Side-chain changes in a nanobody against an Imm33-like protein

The target was an Imm33-like domain-containing protein from Pseudomonadota. Its site was a surface of strands and adjoining loops, mixing aromatic, aliphatic and acidic side chains.

Target sequence: MHLEDLQKQICEKYNSKYIPLDGREMVAFAMQSLGQQPIYAVRIYLEKEENVSWFIHCGEYSSASDFYQAMHVSHLQEYLPKILPYLALEQGFHVIIDKHGYEDVWLNPIVE

Starting nanobody sequence: EVQLLESGGGEVQPGGSLRLSCAASGFTVSSSIMSWYRQAPGKQREWVSIIRSSGRTAYAESVKGRFTISRDNAKNTLYLQMSSLRAEDTAVYYCARLVISSNGSRNGPFKQYWGQGTLVTVKP

The two are predicted to dock like this:
Amino acid sequence: MHLEDLQKQICEKYNSKYIPLDGREMVAFAMQSLGQQPIYAVRIYLEKEENVSWFIHCGEYSSASDFYQAMHVSHLQEYLPKILPYLALEQGFHVIIDKHGYEDVWLNPIVE
Amino acid sequence: EVQLLESGGGEVQPGGSLRLSCAASGFTVSSSIMSWYRQAPGKQREWVSIIRSSGRTAYAESVKGRFTISRDNAKNTLYLQMSSLRAEDTAVYYCARLVISSNGSRNGPFKQYWGQGTLVTVKP
């Protein structure tokens, strides 16, 4: 099954618009967290001049300035393919998944 | 100010049980993403369990069926009930809170808070 089909299925399941990443959008992924569980991802609303739309890490978060690496989604495929079906969910969506089938996906309206 | 204070660690025989507590202040446990982590000597800290505001829970494979995460909203306290303890469960156990904010910094929308940890020792 093609990634686009999986993304559309996830968007339908969670009542999201289908908003695929455009060619200029990147993701922030914490490479050093690879191998930990669970996987966390959040799609943010981009402000002027921003192009990093998803923030993704596994297990323990760190505020270290070098925690995230910006990359294109094609690079992410080699490291964390399980998250790719979720990356067309519209802004504001939160995703928590693990390698054993746990899945928690929700839209958090930004109040403040 | 956000604070997390773990308690309930100690020595226990194999097959025994312990209940860990995490008293929280400065936020509401039931509206947060709460986790337990553990760190054995010489190893990386590893995820043990999560409970989300919805009440949904998940567990690391190594503890499924033996550990139960829960919370008491009236006491603003997170728990980890541990049963059938084994030597490999020996570790410092940490309570953790993950916050997701729309006003994320250049380091993204996440912020993680940690307790000081409580030691669990499973002895032969």

Every structure here was predicted, and every binding outcome was inferred from those models without measurement. Numbering runs sequentially along each chain and follows no antibody scheme. Each trial changed one binder residue in the reference, meaning the best design up to that point.

Trial 1 changed F to L at position 110, in CDR3, and the variant ranked far worse. F110 had nestled among target Y40, V42, F55, H57 and Y61, with a backbone hydrogen bond to Y61. With leucine, the binder could not be placed confidently. This largely aromatic pocket probably needed the size and flat face of a ring.

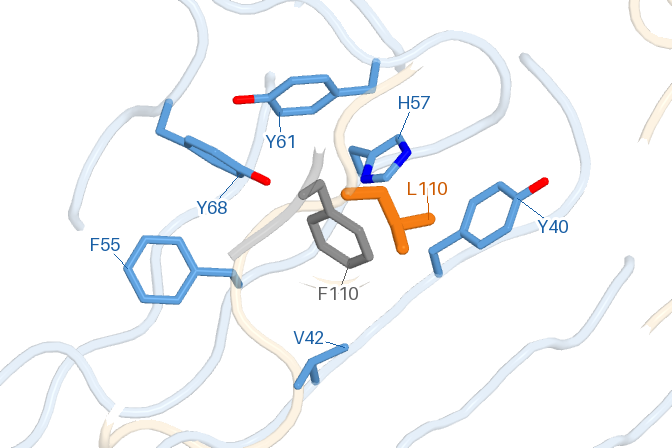
F to L at position 110, overlaid on the reference pose, with the old side chain gray, the new one orange, and target Y40, V42, F55, H57, Y61 and Y68 blue. Throughout, dashed lines are the polar contacts of just the one model drawn; the text goes by what most predictions agree on, which may be fewer bonds.

In trial 2, R to F at position 52, in CDR2, was predicted to weaken binding. Arginine had lain against target W106 and formed a salt bridge with D104. The variant gave no reliable pose, but a neutral ring could not have replaced that charge pairing.

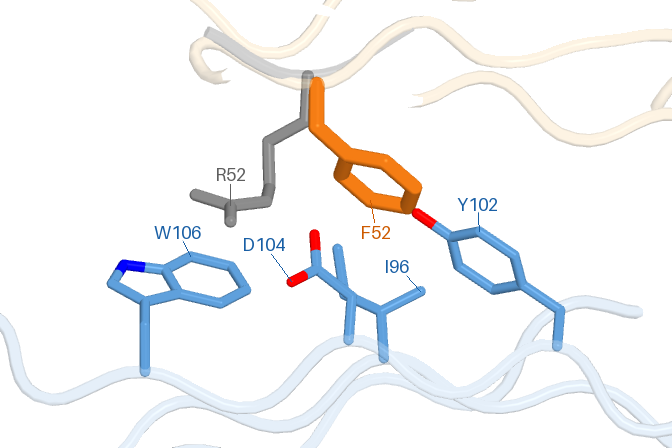
R to F at position 52, overlaid on the reference pose near target D104 and W106.

Trial 3, G to S at position 108 in CDR3, improved predicted binding and became the reference. Glycine had only grazed target F55 and Y68, whereas serine rested against target Y61 and hydrogen-bonded to it, a plausible source of the gain. Elsewhere, binder R106 gained a salt bridge with target E50, while binder I50 lost its packing against target I96 and binder N107 its backbone hydrogen bond to Y61.

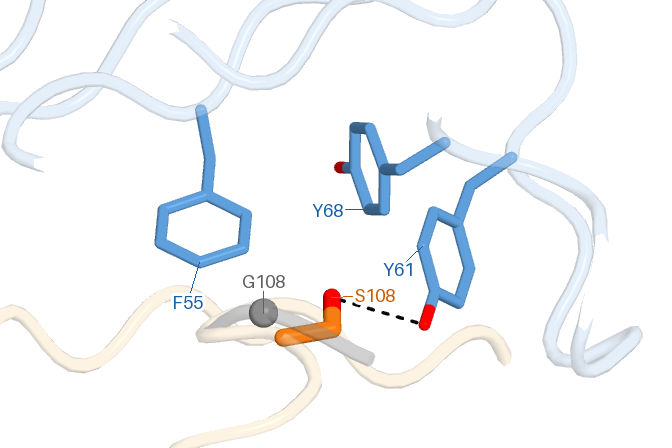
G to S at position 108, with target F55, Y61 and Y68.

Trial 4 changed T to I at position 57, in CDR2, and gave a better predicted binder, which was carried forward. Both residues merely brushed target Y102, so the contacts did not explain the gain.

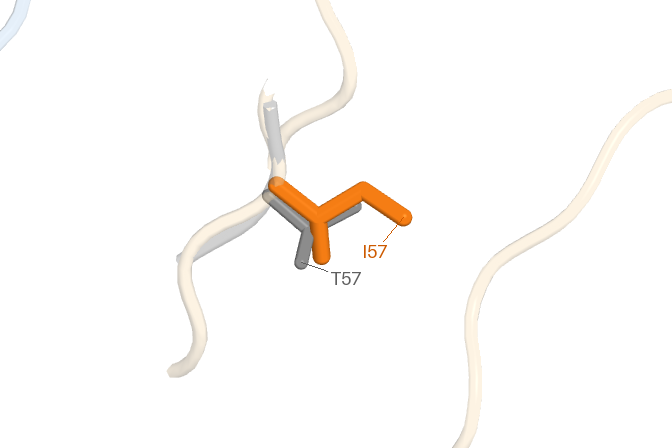
T to I at position 57, with no target residue near enough to draw.

With R to L at position 52 in trial 5, predicted binding was greatly reduced. Leucine still lay against target D104 and W106, and binder S108 gained contact with target F55, but the salt bridge was gone. This suggested that packing alone could not stand in for the charge.

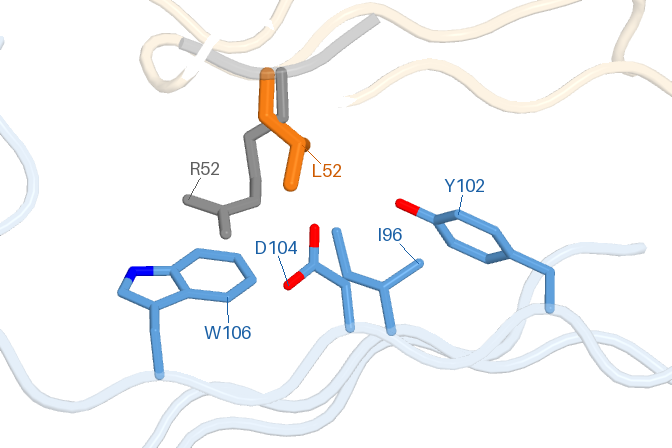
R to L at position 52, with target I96, Y102, D104 and W106.

Trial 6, I to W at position 33 in CDR1, ranked far worse. Isoleucine had leaned on target W106, and tryptophan left the model without a dependable pose. Its double ring may have been too bulky for the space.

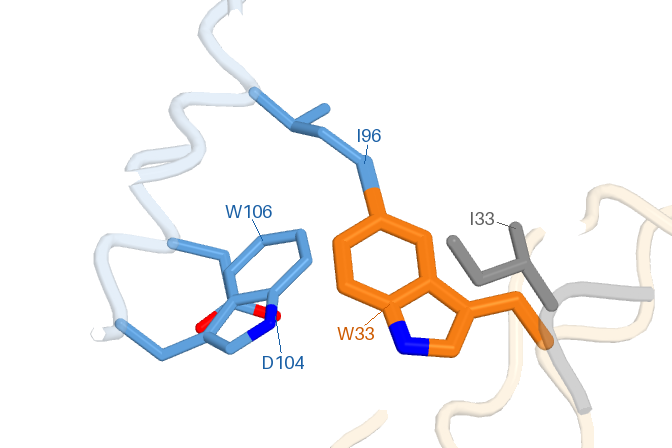
I to W at position 33, with target I96, D104 and W106.

In trial 7, R to Y at position 52 was predicted to impair binding severely. Where arginine had engaged target D104 and W106, no trustworthy arrangement emerged. Tyrosine can donate a hydrogen bond, but that was probably a poor substitute for a positive charge beside aspartate.

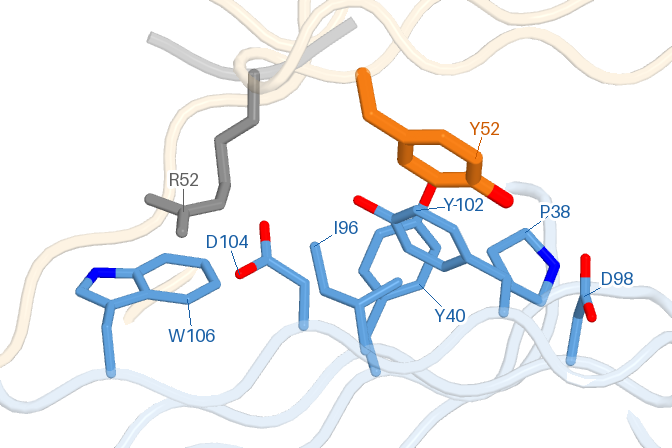
R to Y at position 52, with target residues including D104 and W106.

Trial 8 changed S to H at position 54, in CDR2, and left predicted binding about unchanged. Serine had skimmed target D104, and histidine made no consistent contact, as might be expected at the interface edge. Binder I50 regained target I96 and binder R106 formed a salt bridge with target E47, without evident benefit. The reference kept serine.

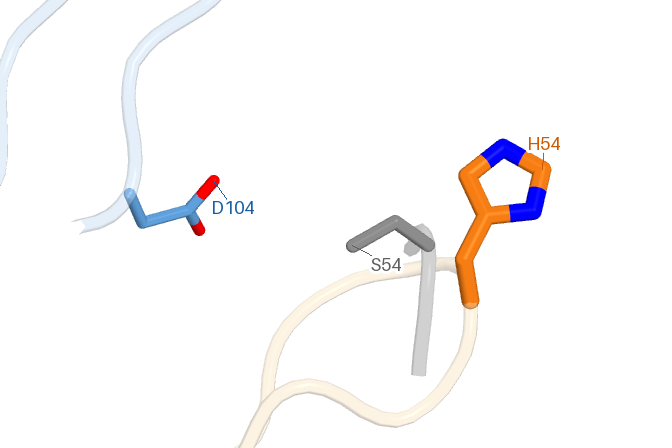
S to H at position 54, with target D104.

Trial 9, L to F at position 98 in CDR3, produced a much poorer predicted binder. Leucine had sat against target Y40, and the variant's placement was uncertain. A larger, rigid ring may have crowded this spot.

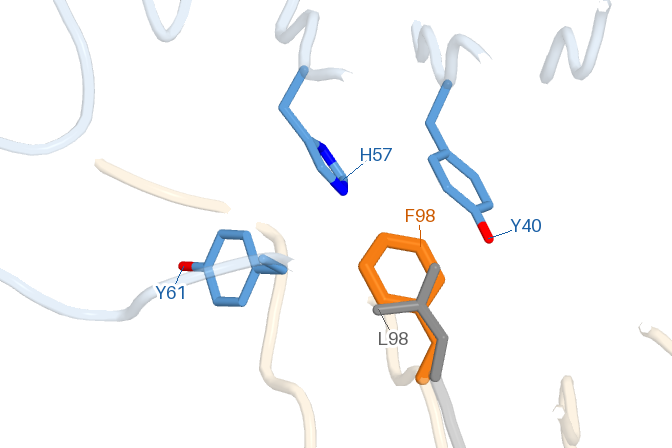
L to F at position 98, with target Y40, H57 and Y61.

In trial 10, I to L at position 33 was predicted to strengthen binding, and this became the reference. Packing against target W106 gave way to glancing contacts with target Y40, I96 and E112. Moving the side-chain branch outward may have eased the fit, though such light contacts did not themselves explain the gain.

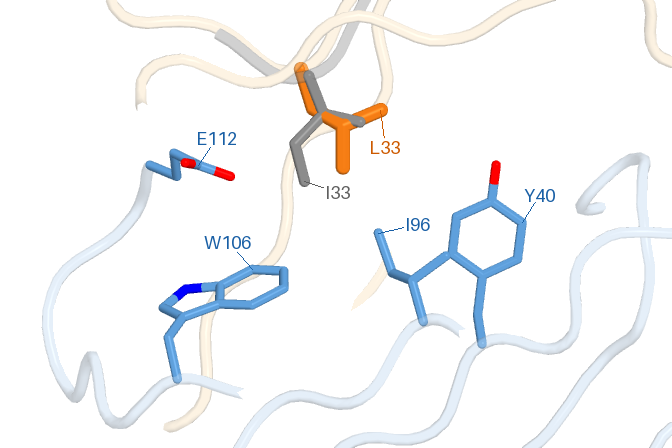
I to L at position 33, with target Y40, I96, W106 and E112.

Trial 11 changed R to P at position 52 and ranked far worse. In this reference, arginine formed salt bridges with both target D104 and E112 while lying against W106. Proline hardly reached target Y102 and D104. Binder L33 settled against target Y40 and I96, and binder I50 against I96, but this apparently could not offset the lost bridges.

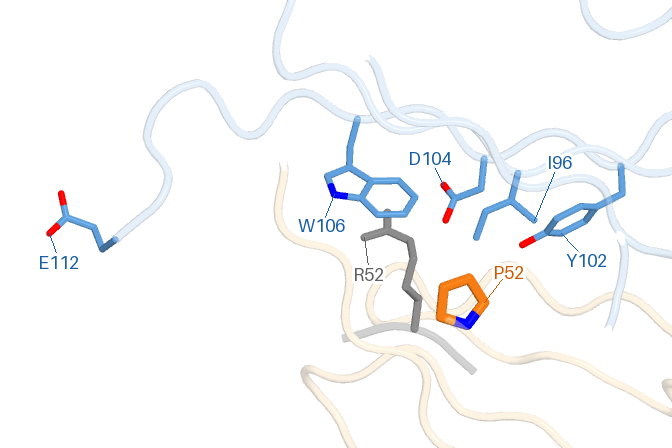
R to P at position 52, with target residues including D104, W106 and E112.

After S to R at position 31, in CDR1, the trial 12 variant ranked about the same and was not kept. Serine had grazed target E112, and arginine only grazed V111 and E112. A positive charge near an acid did not guarantee a salt bridge.

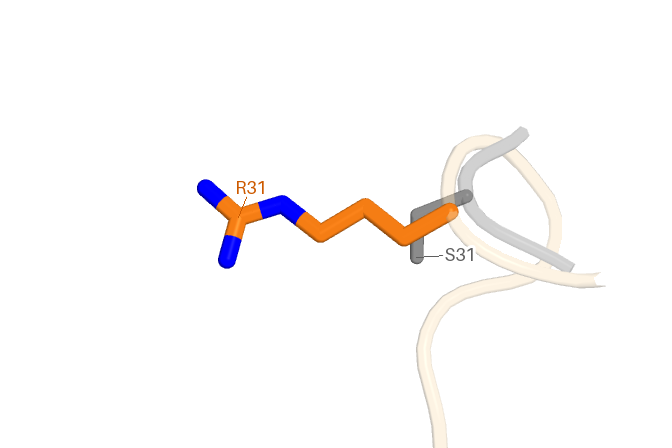
S to R at position 31, with no target residue near enough to draw.

Trial 13, P to L at position 109 in CDR3, sharply reduced predicted binding. Proline had fitted against target V42, I44 and F55, and leucine gave up V42. Although binder R106 gained contact with target I44, binder S108 lost its hydrogen bond and packing with target Y61, and binder F110 lost target F55. Proline's constrained backbone probably held its neighbours in place.

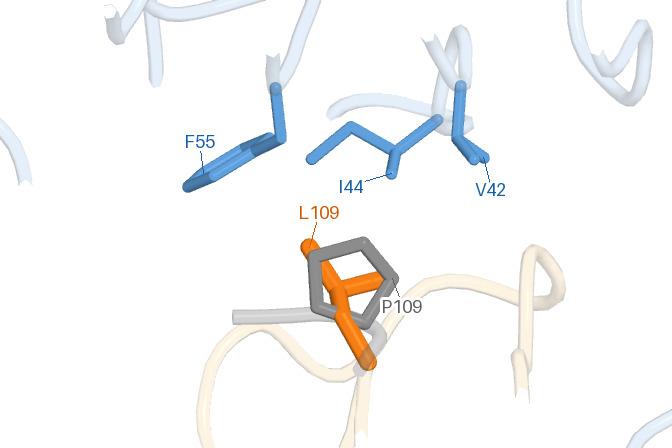
P to L at position 109, with target V42, I44 and F55.

In trial 14, R to V at position 52 made a far poorer predicted binder. Valine only brushed target I96 and D104, losing the salt bridges and the packing against W106, presumably because it was short and uncharged. Binder Y37 also lost its hydrogen bond to the backbone of target G59.

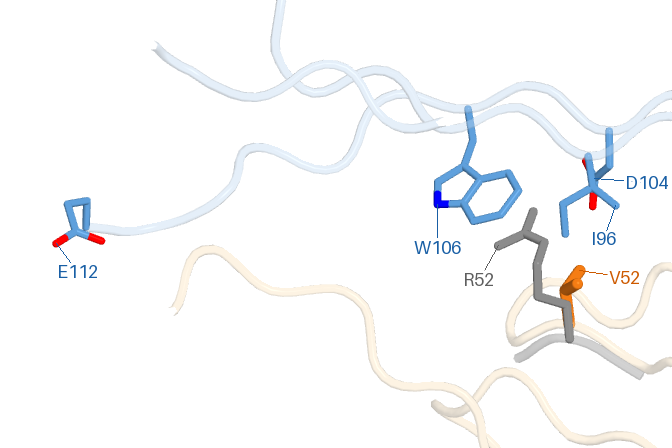
R to V at position 52, with target I96, D104, W106 and E112.

Trial 15 changed L to I at position 98 and was predicted to weaken binding greatly. Both isomers contacted target Y40, and binder Q112 even gained a hydrogen bond to the backbone of target Y61. The contacts left the loss unexplained, though side-chain shape may have mattered.

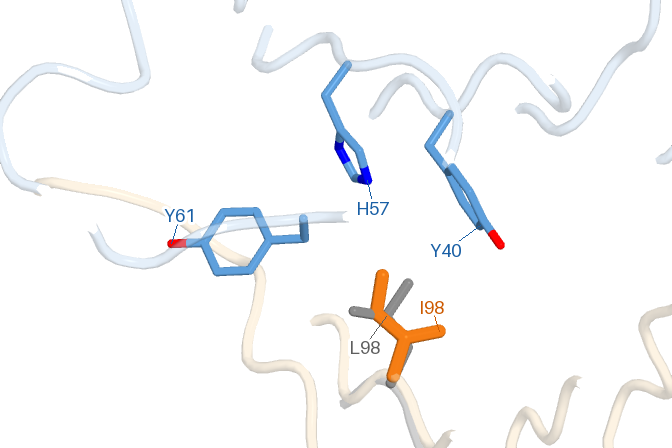
L to I at position 98, with target Y40, H57 and Y61.

Trial 16, Q to M at position 112 in CDR3, ranked much worse. Both side chains lay against target Y61, so the contacts offered no clear cause. Glutamine's polar amide may have suited the surroundings better.

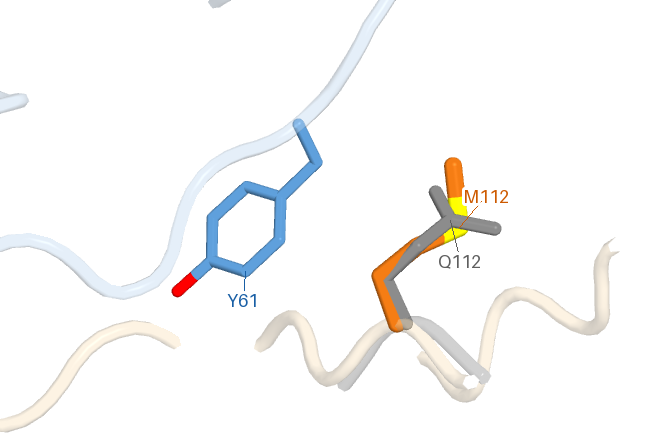
Q to M at position 112, with target Y61.

In trial 17, S to I at position 108 was predicted to impair binding substantially. Isoleucine preserved the packing against target F55, Y61 and Y68 but lost the hydrogen bond to Y61. Since glycine had also ranked below serine, the hydroxyl probably mattered.

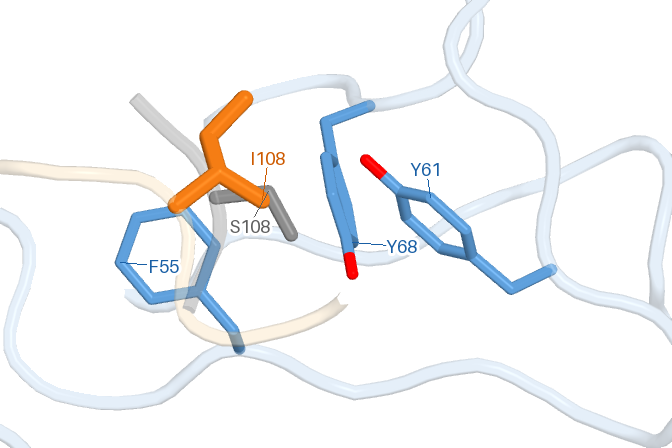
S to I at position 108, with target F55, Y61 and Y68.

Trial 18 changed N to W at position 103, in CDR3, and predicted binding was essentially unchanged. A faint contact with target P109 was replaced by packing against target Y45. The added aromatic contact brought no evident advantage, and asparagine stayed.

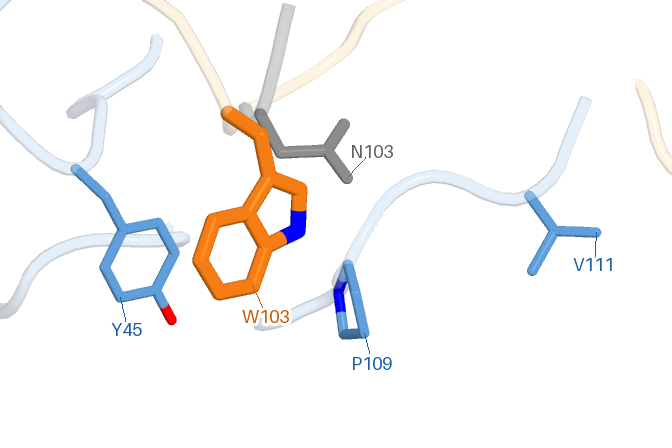
N to W at position 103, with target Y45, P109 and V111.

The best design combined G to S at position 108, T to I at position 57 and I to L at position 33. It ranked far better than the start, and its interface was predicted with confidence.

Final nanobody sequence: EVQLLESGGGEVQPGGSLRLSCAASGFTVSSSLMSWYRQAPGKQREWVSIIRSSGRIAYAESVKGRFTISRDNAKNTLYLQMSSLRAEDTAVYYCARLVISSNGSRNSPFKQYWGQGTLVTVKP

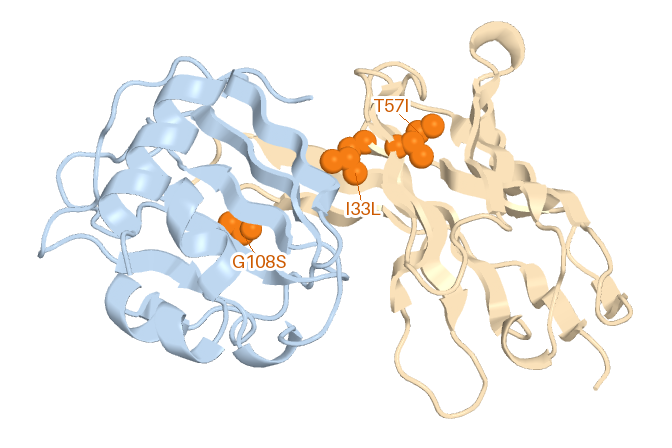
The final complex, with the target pale blue, the binder pale orange and the side chains that differ from the start as orange spheres.

The predictions favored a closely fitted CDR3 on the target's aromatic patch around Y40, F55 and Y61. In the binder, that meant a ring at F110, proline at 109, a small hydrogen-bonding side chain at S108, leucine at 98 and glutamine at 112. In CDR2 they favored the long, positive R52, paired with target D104 and E112. Binder L33 and I57 were also preferred, for less clear reasons. Other contacts went untested, including those of binder R56 with target D104, and of framework Y37, R45 and W114 with target E60.

The changes to avoid, by these predictions, were neutral replacements at binder position 52, bulky rings at 33 or 98, and aliphatic substitutes at 108 through 110. Even isoleucine at 98 and methionine at 112 were costly, whereas the changes at peripheral positions 31, 54 and 103 made little difference.